# Editing a nanobody against a bacterial isomerase

The target was (4S)-4-hydroxy-5-phosphonooxypentane-2,3-dione isomerase from *Escherichia coli*.

Target sequence: MHVTLVEINVHEDKVDEFIEVFRQNHLGSVQEEGNLRFDVLQDPEVNSRFYIYEAYKDEDAVAFHKTTPHYKTCVAKLESLMTGPRKKRLFNGLMP

Starting nanobody, numbered sequentially along the chain: EVQLVESGGRLVRTGGSLRLSCAASGSLSSIDLMGWFRQAPGKEREVVALIERSSGSTWHADFVKGRFTISRDNAKNTVYLQMNSLKPEDTAVYYCAAINYRLKKIYWGQGTQVTVSS

A model of the two together, with the target as the first chain:
Amino acid sequence: MHVTLVEINVHEDKVDEFIEVFRQNHLGSVQEEGNLRFDVLQDPEVNSRFYIYEAYKDEDAVAFHKTTPHYKTCVAKLESLMTGPRKKRLFNGLMP
Amino acid sequence: EVQLVESGGRLVRTGGSLRLSCAASGSLSSIDLMGWFRQAPGKEREVVALIERSSGSTWHADFVKGRFTISRDNAKNTVYLQMNSLKPEDTAVYYCAAINYRLKKIYWGQGTQVTVSS
Repeated sequence: MHVTLVEINVHEDKVDEFIEVFRQNHLGSVQEEGNLRFDVLQDPEVNSRFYIYEAYKDEDAVAFHKTTPHYKTCVAKLESLMTGPRKKRLFNGLMP
Repeated sequence: EVQLVESGGRLVRTGGSLRLSCAASGSLSSIDLMGWFRQAPGKEREVVALIERSSGSTWHADFVKGRFTISRDNAKNTVYLQMNSLKPEDTAVYYCAAINYRLKKIYWGQGTQVTVSS
């Protein structure tokens, strides 16, 4: 099982736009057969800091996700919203 | 069933060019997209470029825009990746992929090694 935790920091005046961009990506992602989790999380103390908790059945499911229109649209829009690069950590999903 | 065979990976110098080929065979009528992924050691496999089978529309990842171009030869059931202005960070195994959206399935080739030296 492929699991990622992605930290994303955005410009403070782009918080609402970020939420809408990820609402669309989330709606598409949770309909993918190989997606097991797509949680969009906001830091309660830093409104412009987000975490994306994603889980996929396997590496093929992750690759399929990256071919979808909702992923490609999200990545394209996200570039202008971020204050720095995304910070991604990979995990083996043991007990999801 | 779909089979994909990549070729053309080799050692090239920084700033050089290389063309990858992927010959496809089998049940191709149900394939919606073809394209290229790459994977460096210790990294996730990442999408490089995609081409839609029906329209011929292309998509390229931002990290390769202006440098890499996907194309196809429908008569040969072959897709290509023209790689220009190569950098050491382009060093990876490059995988051909075919995607069936209805079945939510992706088919892989065996991969071809590209190494960019300084």

However plausible, the structures and binding effects described here were computed rather than measured.

## Design 1: S30G and K104Q

Binder Ser30, in CDR1, had no stable target contact, while Lys104, in CDR3, lay against target Glu33 and Phe64. With glycine and glutamine in their places, predicted affinity increased greatly, and this design became the reference, the running best used for further edits and comparisons.

Gly30 gained no lasting contact. Gln104 kept both partners, added target Glu32 and hydrogen-bonded to the Glu33 backbone, although this design alone could not separate the two edits.

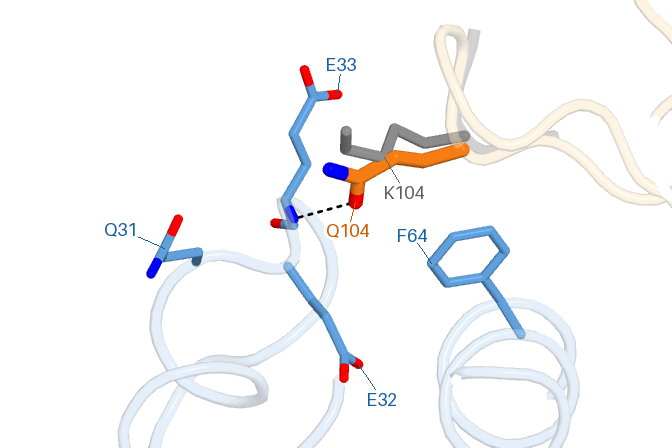
K104Q beside target Gln31, Glu32, Glu33 and Phe64, with the old side chain gray, the new one orange and target residues blue. Here and below, any dashes link polar atoms that lie close in one sampled model; the text follows the consensus of the predictions, so the two can differ.

## Design 2: Q104K

Lysine returned in place of binder Gln104, which touched target Glu32, Glu33 and Phe64, while Gly30 stayed. The predicted effect was strongly negative.

Lys104 reached the same residues but lacked the backbone hydrogen bond. This reversal pointed to position 104 as the main source of the earlier gain. Despite the nearby glutamates, the site apparently preferred a neutral polar group to a positive charge.

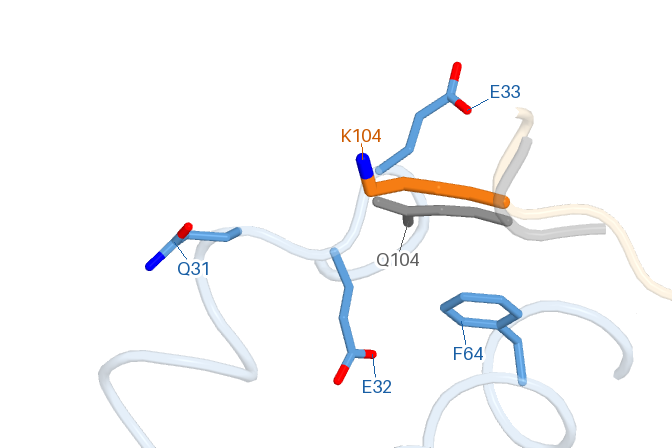
Q104K beside target Gln31, Glu32, Glu33 and Phe64.

## Design 3: N100D

Binder Asn100, a CDR3 residue that only grazed target Phe64, became aspartate. Predicted affinity decreased.

Asp100 remained equally peripheral, while binder Glu44 lost its hydrogen bond to target His2. Local contacts offered no explanation, but a negative charge may have been unwelcome near a surface bearing target Glu32, Glu33 and Asp60.

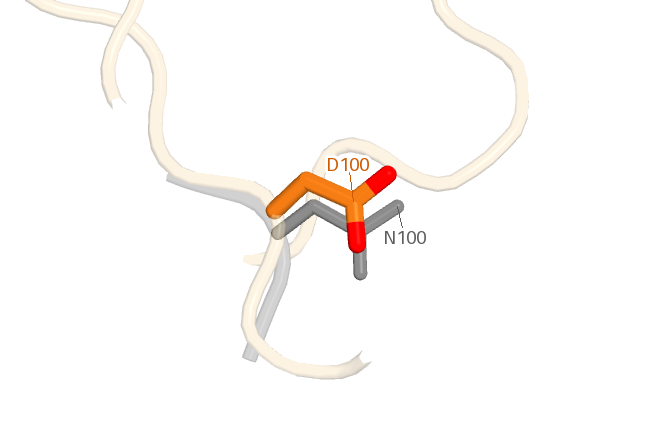
N100D, with no target residue near enough to draw.

## Design 4: I99H and Q104L

Histidine replaced binder Ile99, which rested on target Phe64 and Thr67 from CDR3, and leucine replaced Gln104, the partner of the target Glu33 backbone. Predicted affinity decreased sharply.

The binder could not be placed reliably, so its new contacts were unknown. A polar ring at 99, the missing amide at 104, or both could have been responsible.

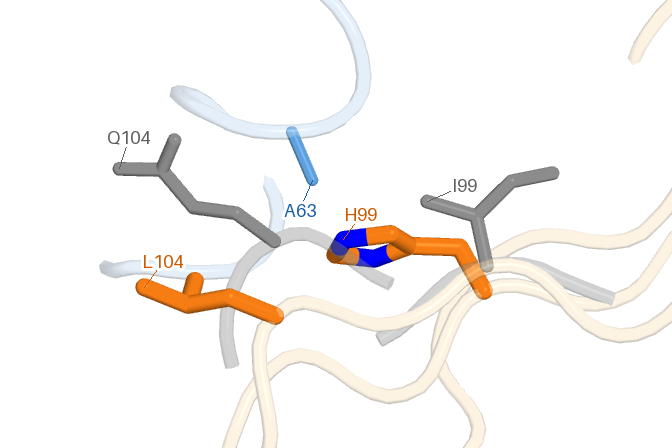
Q104L and I99H with target Ala63, the old binder superimposed on the new pose.

## Design 5: Q104I

Binder Gln104, lying against target Glu32, Glu33 and Phe64, became isoleucine. The edit had a large negative predicted effect.

Ile104 retained Glu33 and Phe64 but lost Glu32 and the backbone hydrogen bond. A shorter, branched hydrocarbon was probably a poor match for this polar target loop.

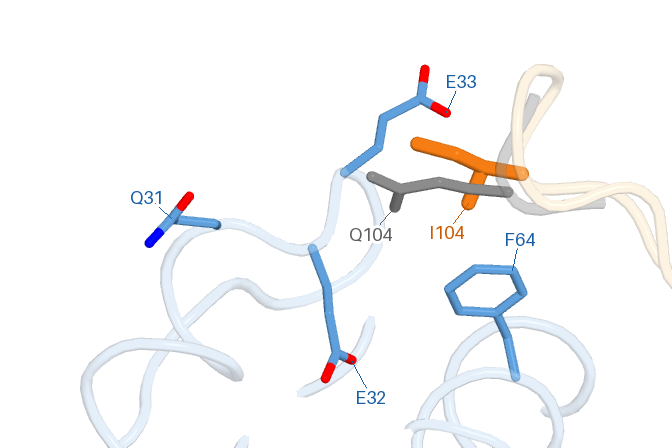
Q104I beside target Gln31, Glu32, Glu33 and Phe64.

## Design 6: I106L

In the binder's CDR3, Ile106 sat against target Ala63 and Phe64 and was exchanged for leucine. Predicted affinity was essentially unchanged, so the reference stood.

Leu106 kept both partners, suggesting that this nonpolar patch accepted either branching pattern.

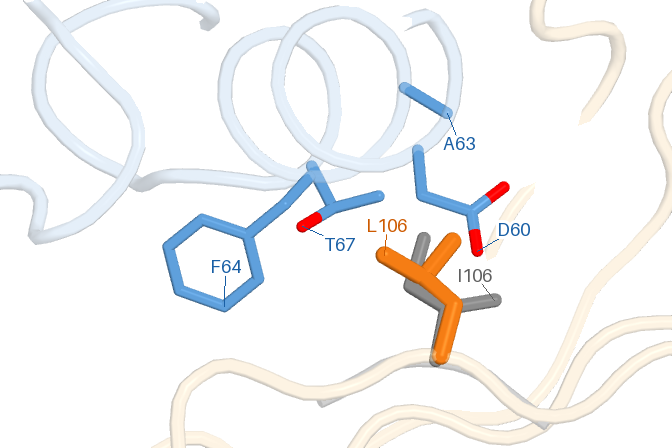
I106L among target Asp60, Ala63, Phe64 and Thr67.

## Design 7: N100F and Y101W

Phenylalanine replaced binder Asn100, at the fringe of target Phe64, and tryptophan replaced its CDR3 neighbor Tyr101. That tyrosine touched target Phe64, Thr67, Thr68 and Pro69 and hydrogen-bonded to the Thr67 backbone. Together, the edits had a negative predicted effect.

Phe100 stayed peripheral. Trp101 kept the hydrogen bond but no longer packed against Thr67 or Thr68. The larger ring may have fitted less well, although neither edit was tested alone.

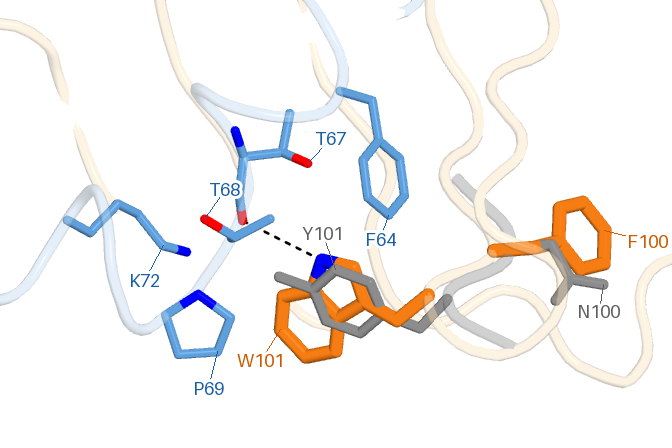
Y101W and N100F with target Phe64, Thr67, Thr68, Pro69 and Lys72.

## Design 8: Q104Y

Tyrosine took the place of binder Gln104, which was hydrogen-bonded to the target Glu33 backbone. The predicted effect was about neutral, and glutamine was retained.

Tyr104 touched target Glu32, Glu33 and Phe64 without that bond, so the bond was not indispensable. Its broad ring may have compensated through packing. Like glutamine, tyrosine is uncharged and has both reach and a polar tip.

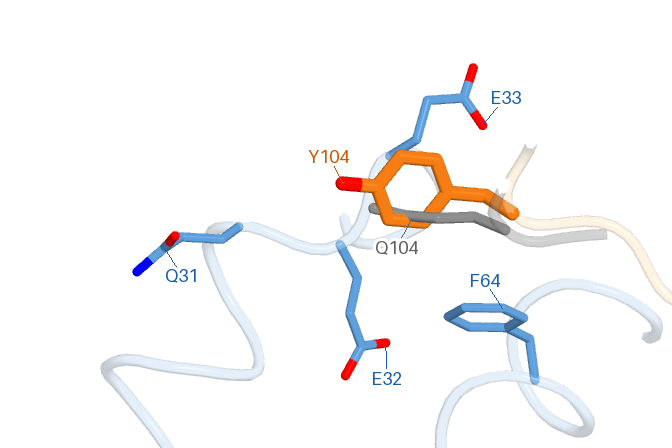
Q104Y beside target Gln31, Glu32, Glu33 and Phe64.

## Design 9: I99Q

Binder Ile99, seated on target Phe64 and Thr67, became glutamine. This decreased predicted affinity.

Gln99 kept both contacts and added a hydrogen bond to Thr67, while binder Tyr101 lost its bond to that residue's backbone. Removing an amide from water costs energy, and the new bond probably did not repay that cost.

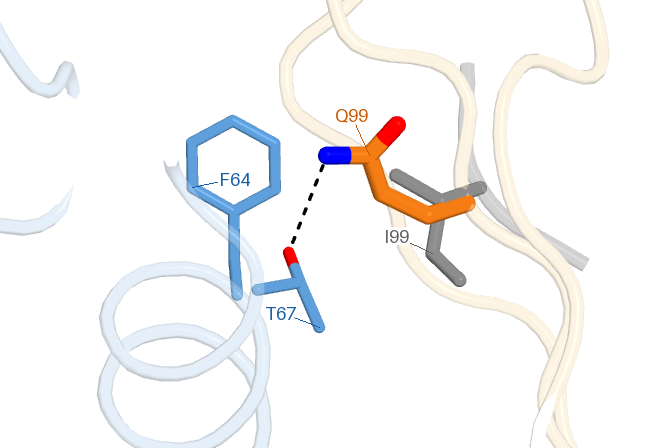
I99Q against target Phe64 and Thr67.

## Design 10: N100Y

Binder Asn100, which just brushed target Phe64, was changed to tyrosine. Predicted affinity held about level, and the edit was not kept.

Tyr100 engaged Phe64 no more closely, so the added ring apparently found little to pack against.

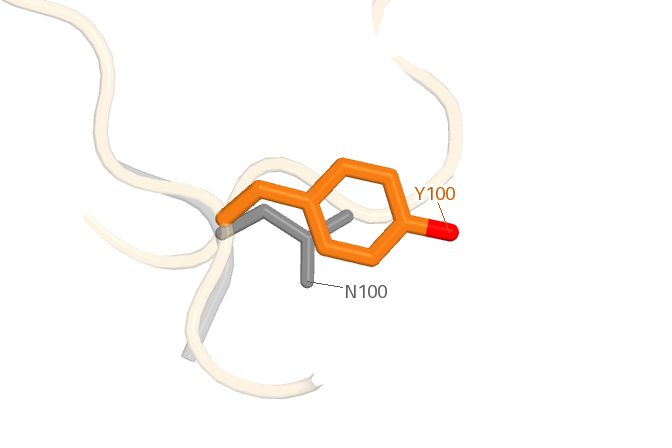
N100Y, with no target residue within drawing distance.

## Design 11: N100K

Lysine was tried in place of binder Asn100, at the edge of target Phe64. There was no appreciable change in predicted affinity, and the reference remained.

Lys100 also only skimmed Phe64 and formed no salt bridge. A positive charge here seemed to gain nothing from the target's acidic residues.

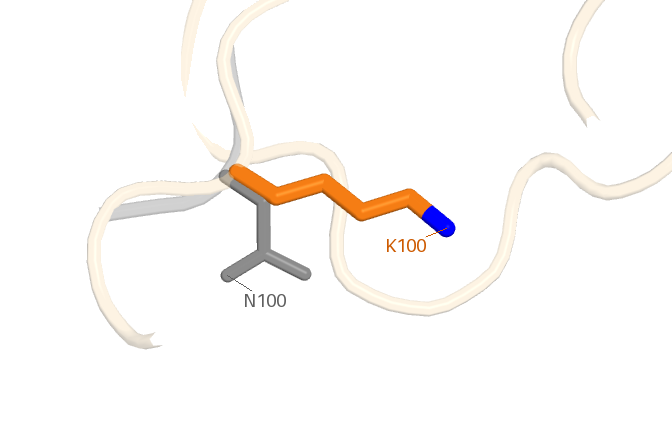
N100K, with no target residue close enough to show.

## Design 12: I99V

Binder Ile99, in contact with target Phe64 and Thr67, was shortened by one carbon to valine. Predicted affinity increased slightly, making this the new reference.

Val99 kept the same partners. It may have fitted a little more easily, but the contacts did not explain the small gain.

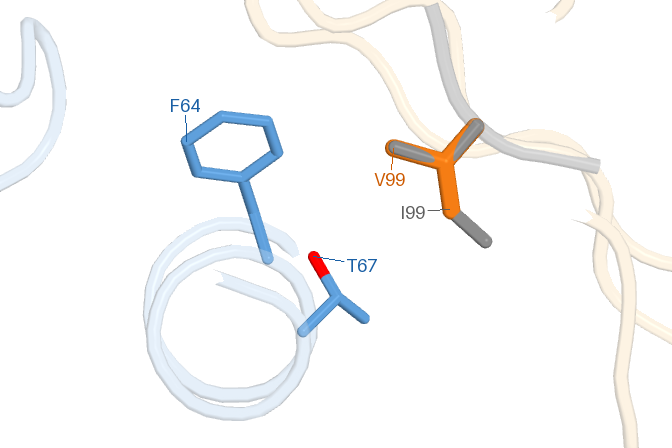
I99V against target Phe64 and Thr67.

## Design 13: Y101N

Binder Tyr101, which in the current reference leaned only on target Phe64, became asparagine. The predicted effect was slightly positive, and the edit joined the reference.

Asn101 hardly reached Phe64, while binder framework residue Val47 gained contact with target Lys66. The ring was apparently dispensable in this setting, though why removing it helped was unclear.

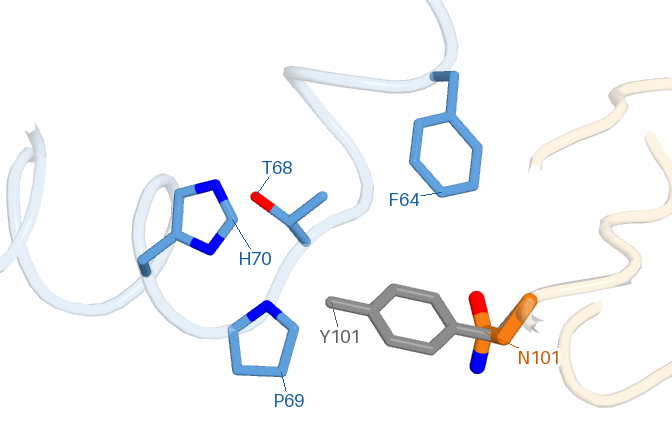
Y101N near target Phe64, Thr68, Pro69 and His70.

## Design 14: V99I

Binder Val99, resting on target Phe64 and Thr67, was changed back to isoleucine, now alongside Asn101. Predicted affinity scarcely moved, so valine stayed.

Ile99 made the same contacts. Valine's earlier advantage was therefore probably marginal or dependent on the residue at 101.

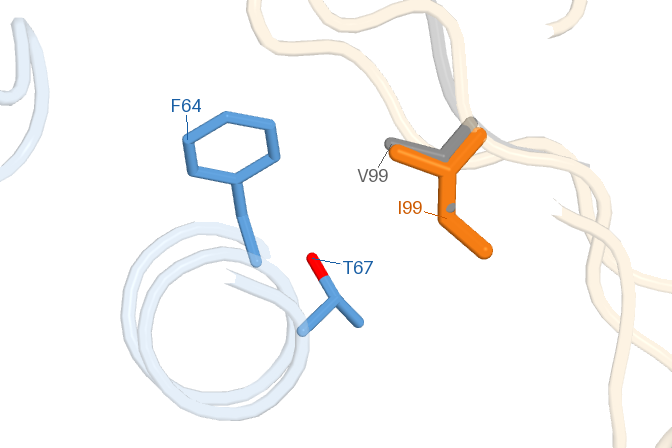
V99I against target Phe64 and Thr67.

## Design 15: N100M and Q104V

Methionine replaced binder Asn100, which grazed target Phe64. Valine replaced binder Gln104, which touched target Glu32 and Phe64 and bonded to the Glu33 backbone. A large decrease in predicted affinity followed.

Met100 stayed peripheral. Val104 touched Glu33 and Phe64 but lost Glu32 and the hydrogen bond, and binder Val99 lost target Thr67. The resemblance to Q104I suggested Q104V as the likelier cause, without isolating it.

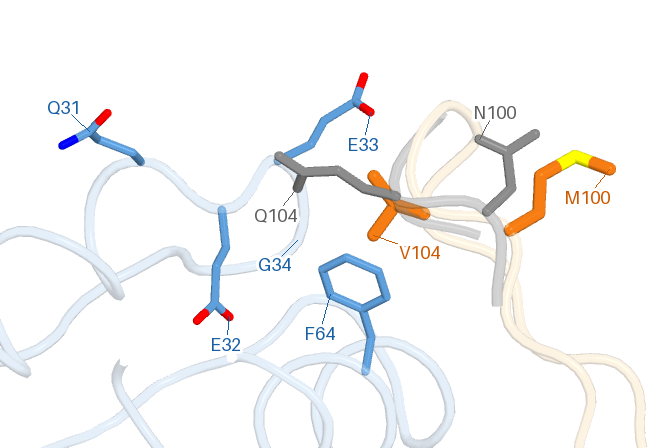
Q104V and N100M with target Gln31, Glu32, Glu33, Gly34 and Phe64.

## Design 16: V99F

Phenylalanine was substituted for binder Val99, next to target Phe64 and Thr67. The predicted effect was strongly negative.

No trustworthy model of the complex emerged, so new contacts could not be assigned. The ring was probably too bulky for a space that accommodated valine or isoleucine.

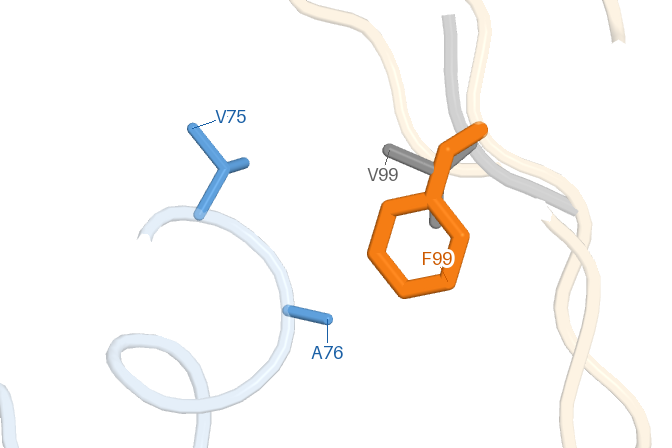
V99F with target Val75 and Ala76, the old binder superimposed on the new pose.

## Design 17: L33W

Binder Leu33, a CDR1 residue in faint contact with target Thr67, became tryptophan. Predicted affinity decreased.

Trp33 brushed target Lys72 instead. Binder Gln104 lost target Glu32, while binder Glu44 regained its hydrogen bond to target His2. The large ring may have shifted the binder, but these mixed changes gave no clear cause.

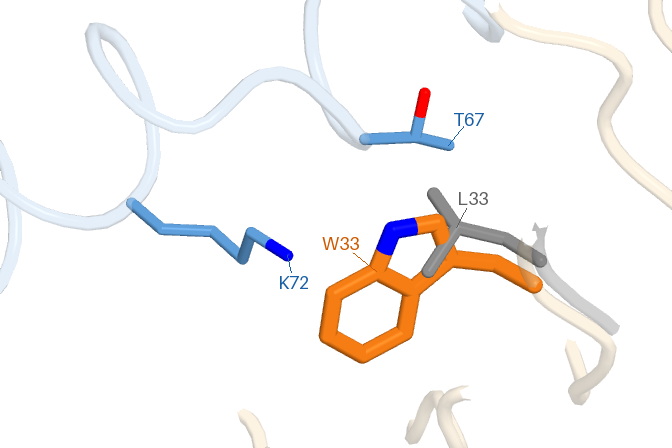
L33W near target Thr67 and Lys72.

## Design 18: K105T

Threonine replaced binder Lys105, a CDR3 residue that scarcely met target Phe64. The predicted effect was negligible, and lysine was kept.

Thr105 was just as peripheral, suggesting that neither lysine's length nor its charge mattered much here.

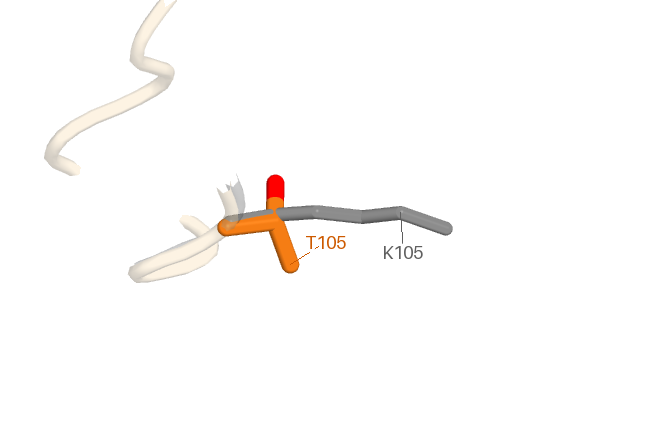
K105T, with no target residue near enough to draw.

## Design 19: N100D

Binder Asn100, still at the fringe of target Phe64, again became aspartate, this time between Val99 and Asn101. Predicted affinity decreased slightly.

Asp100 made the same faint contact, and binder Val47 lost target Lys66. The direction matched design 3, consistent with longer-range charge repulsion, though no direct contact demonstrated it.

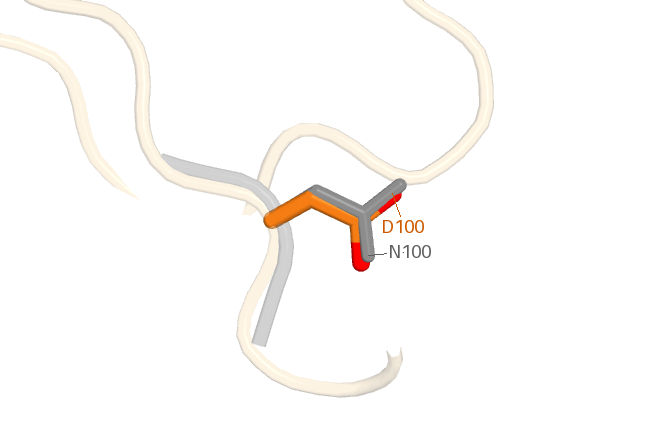
N100D, with no target residue close enough to show.

## The best design and what this target wants

Design 13 was best overall, carrying S30G, I99V, Y101N and K104Q, with predicted affinity far above that of the start.

Final sequence: EVQLVESGGRLVRTGGSLRLSCAASGSLSGIDLMGWFRQAPGKEREVVALIERSSGSTWHADFVKGRFTISRDNAKNTVYLQMNSLKPEDTAVYYCAAVNNRLQKIYWGQGTQVTVSS

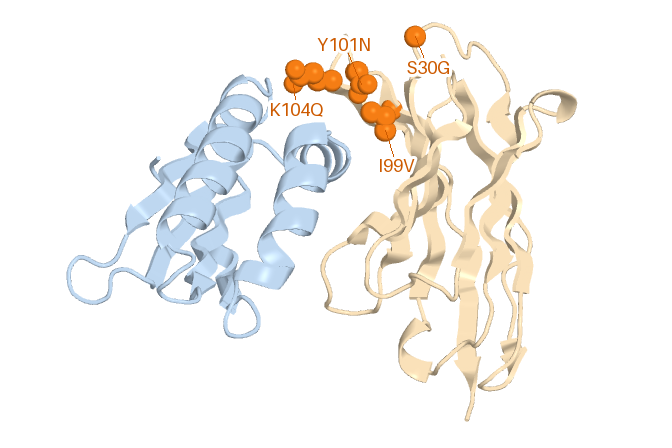
The final complex, with the target pale blue, the binder pale orange and side chains that differ from the start as orange spheres.

In the confidently modelled final interface, binder Val99, Gln104 and Ile106 covered the target helix around Ala63, Phe64 and Thr67 and the loop at Glu32 and Glu33. Unedited binder residues supported them: Phe37, Val47 and Leu50 lay along that helix, Trp59 met target Lys72, Trp108 hydrogen-bonded to target Asp60, and Glu44 formed a salt bridge with target Lys88.

At binder position 104, the predictions favor a long, uncharged side chain with a polar tip, either glutamine or tyrosine, over lysine or a branched hydrocarbon. At 99 they favor compact, nonpolar valine or isoleucine over polar or aromatic residues, and at 106 they accept isoleucine or leucine. Position 101 needs no ring alongside Val99, and positions 100 and 105 tolerate some variety, but the predictions argue against aspartate at 100 and tryptophan at 33.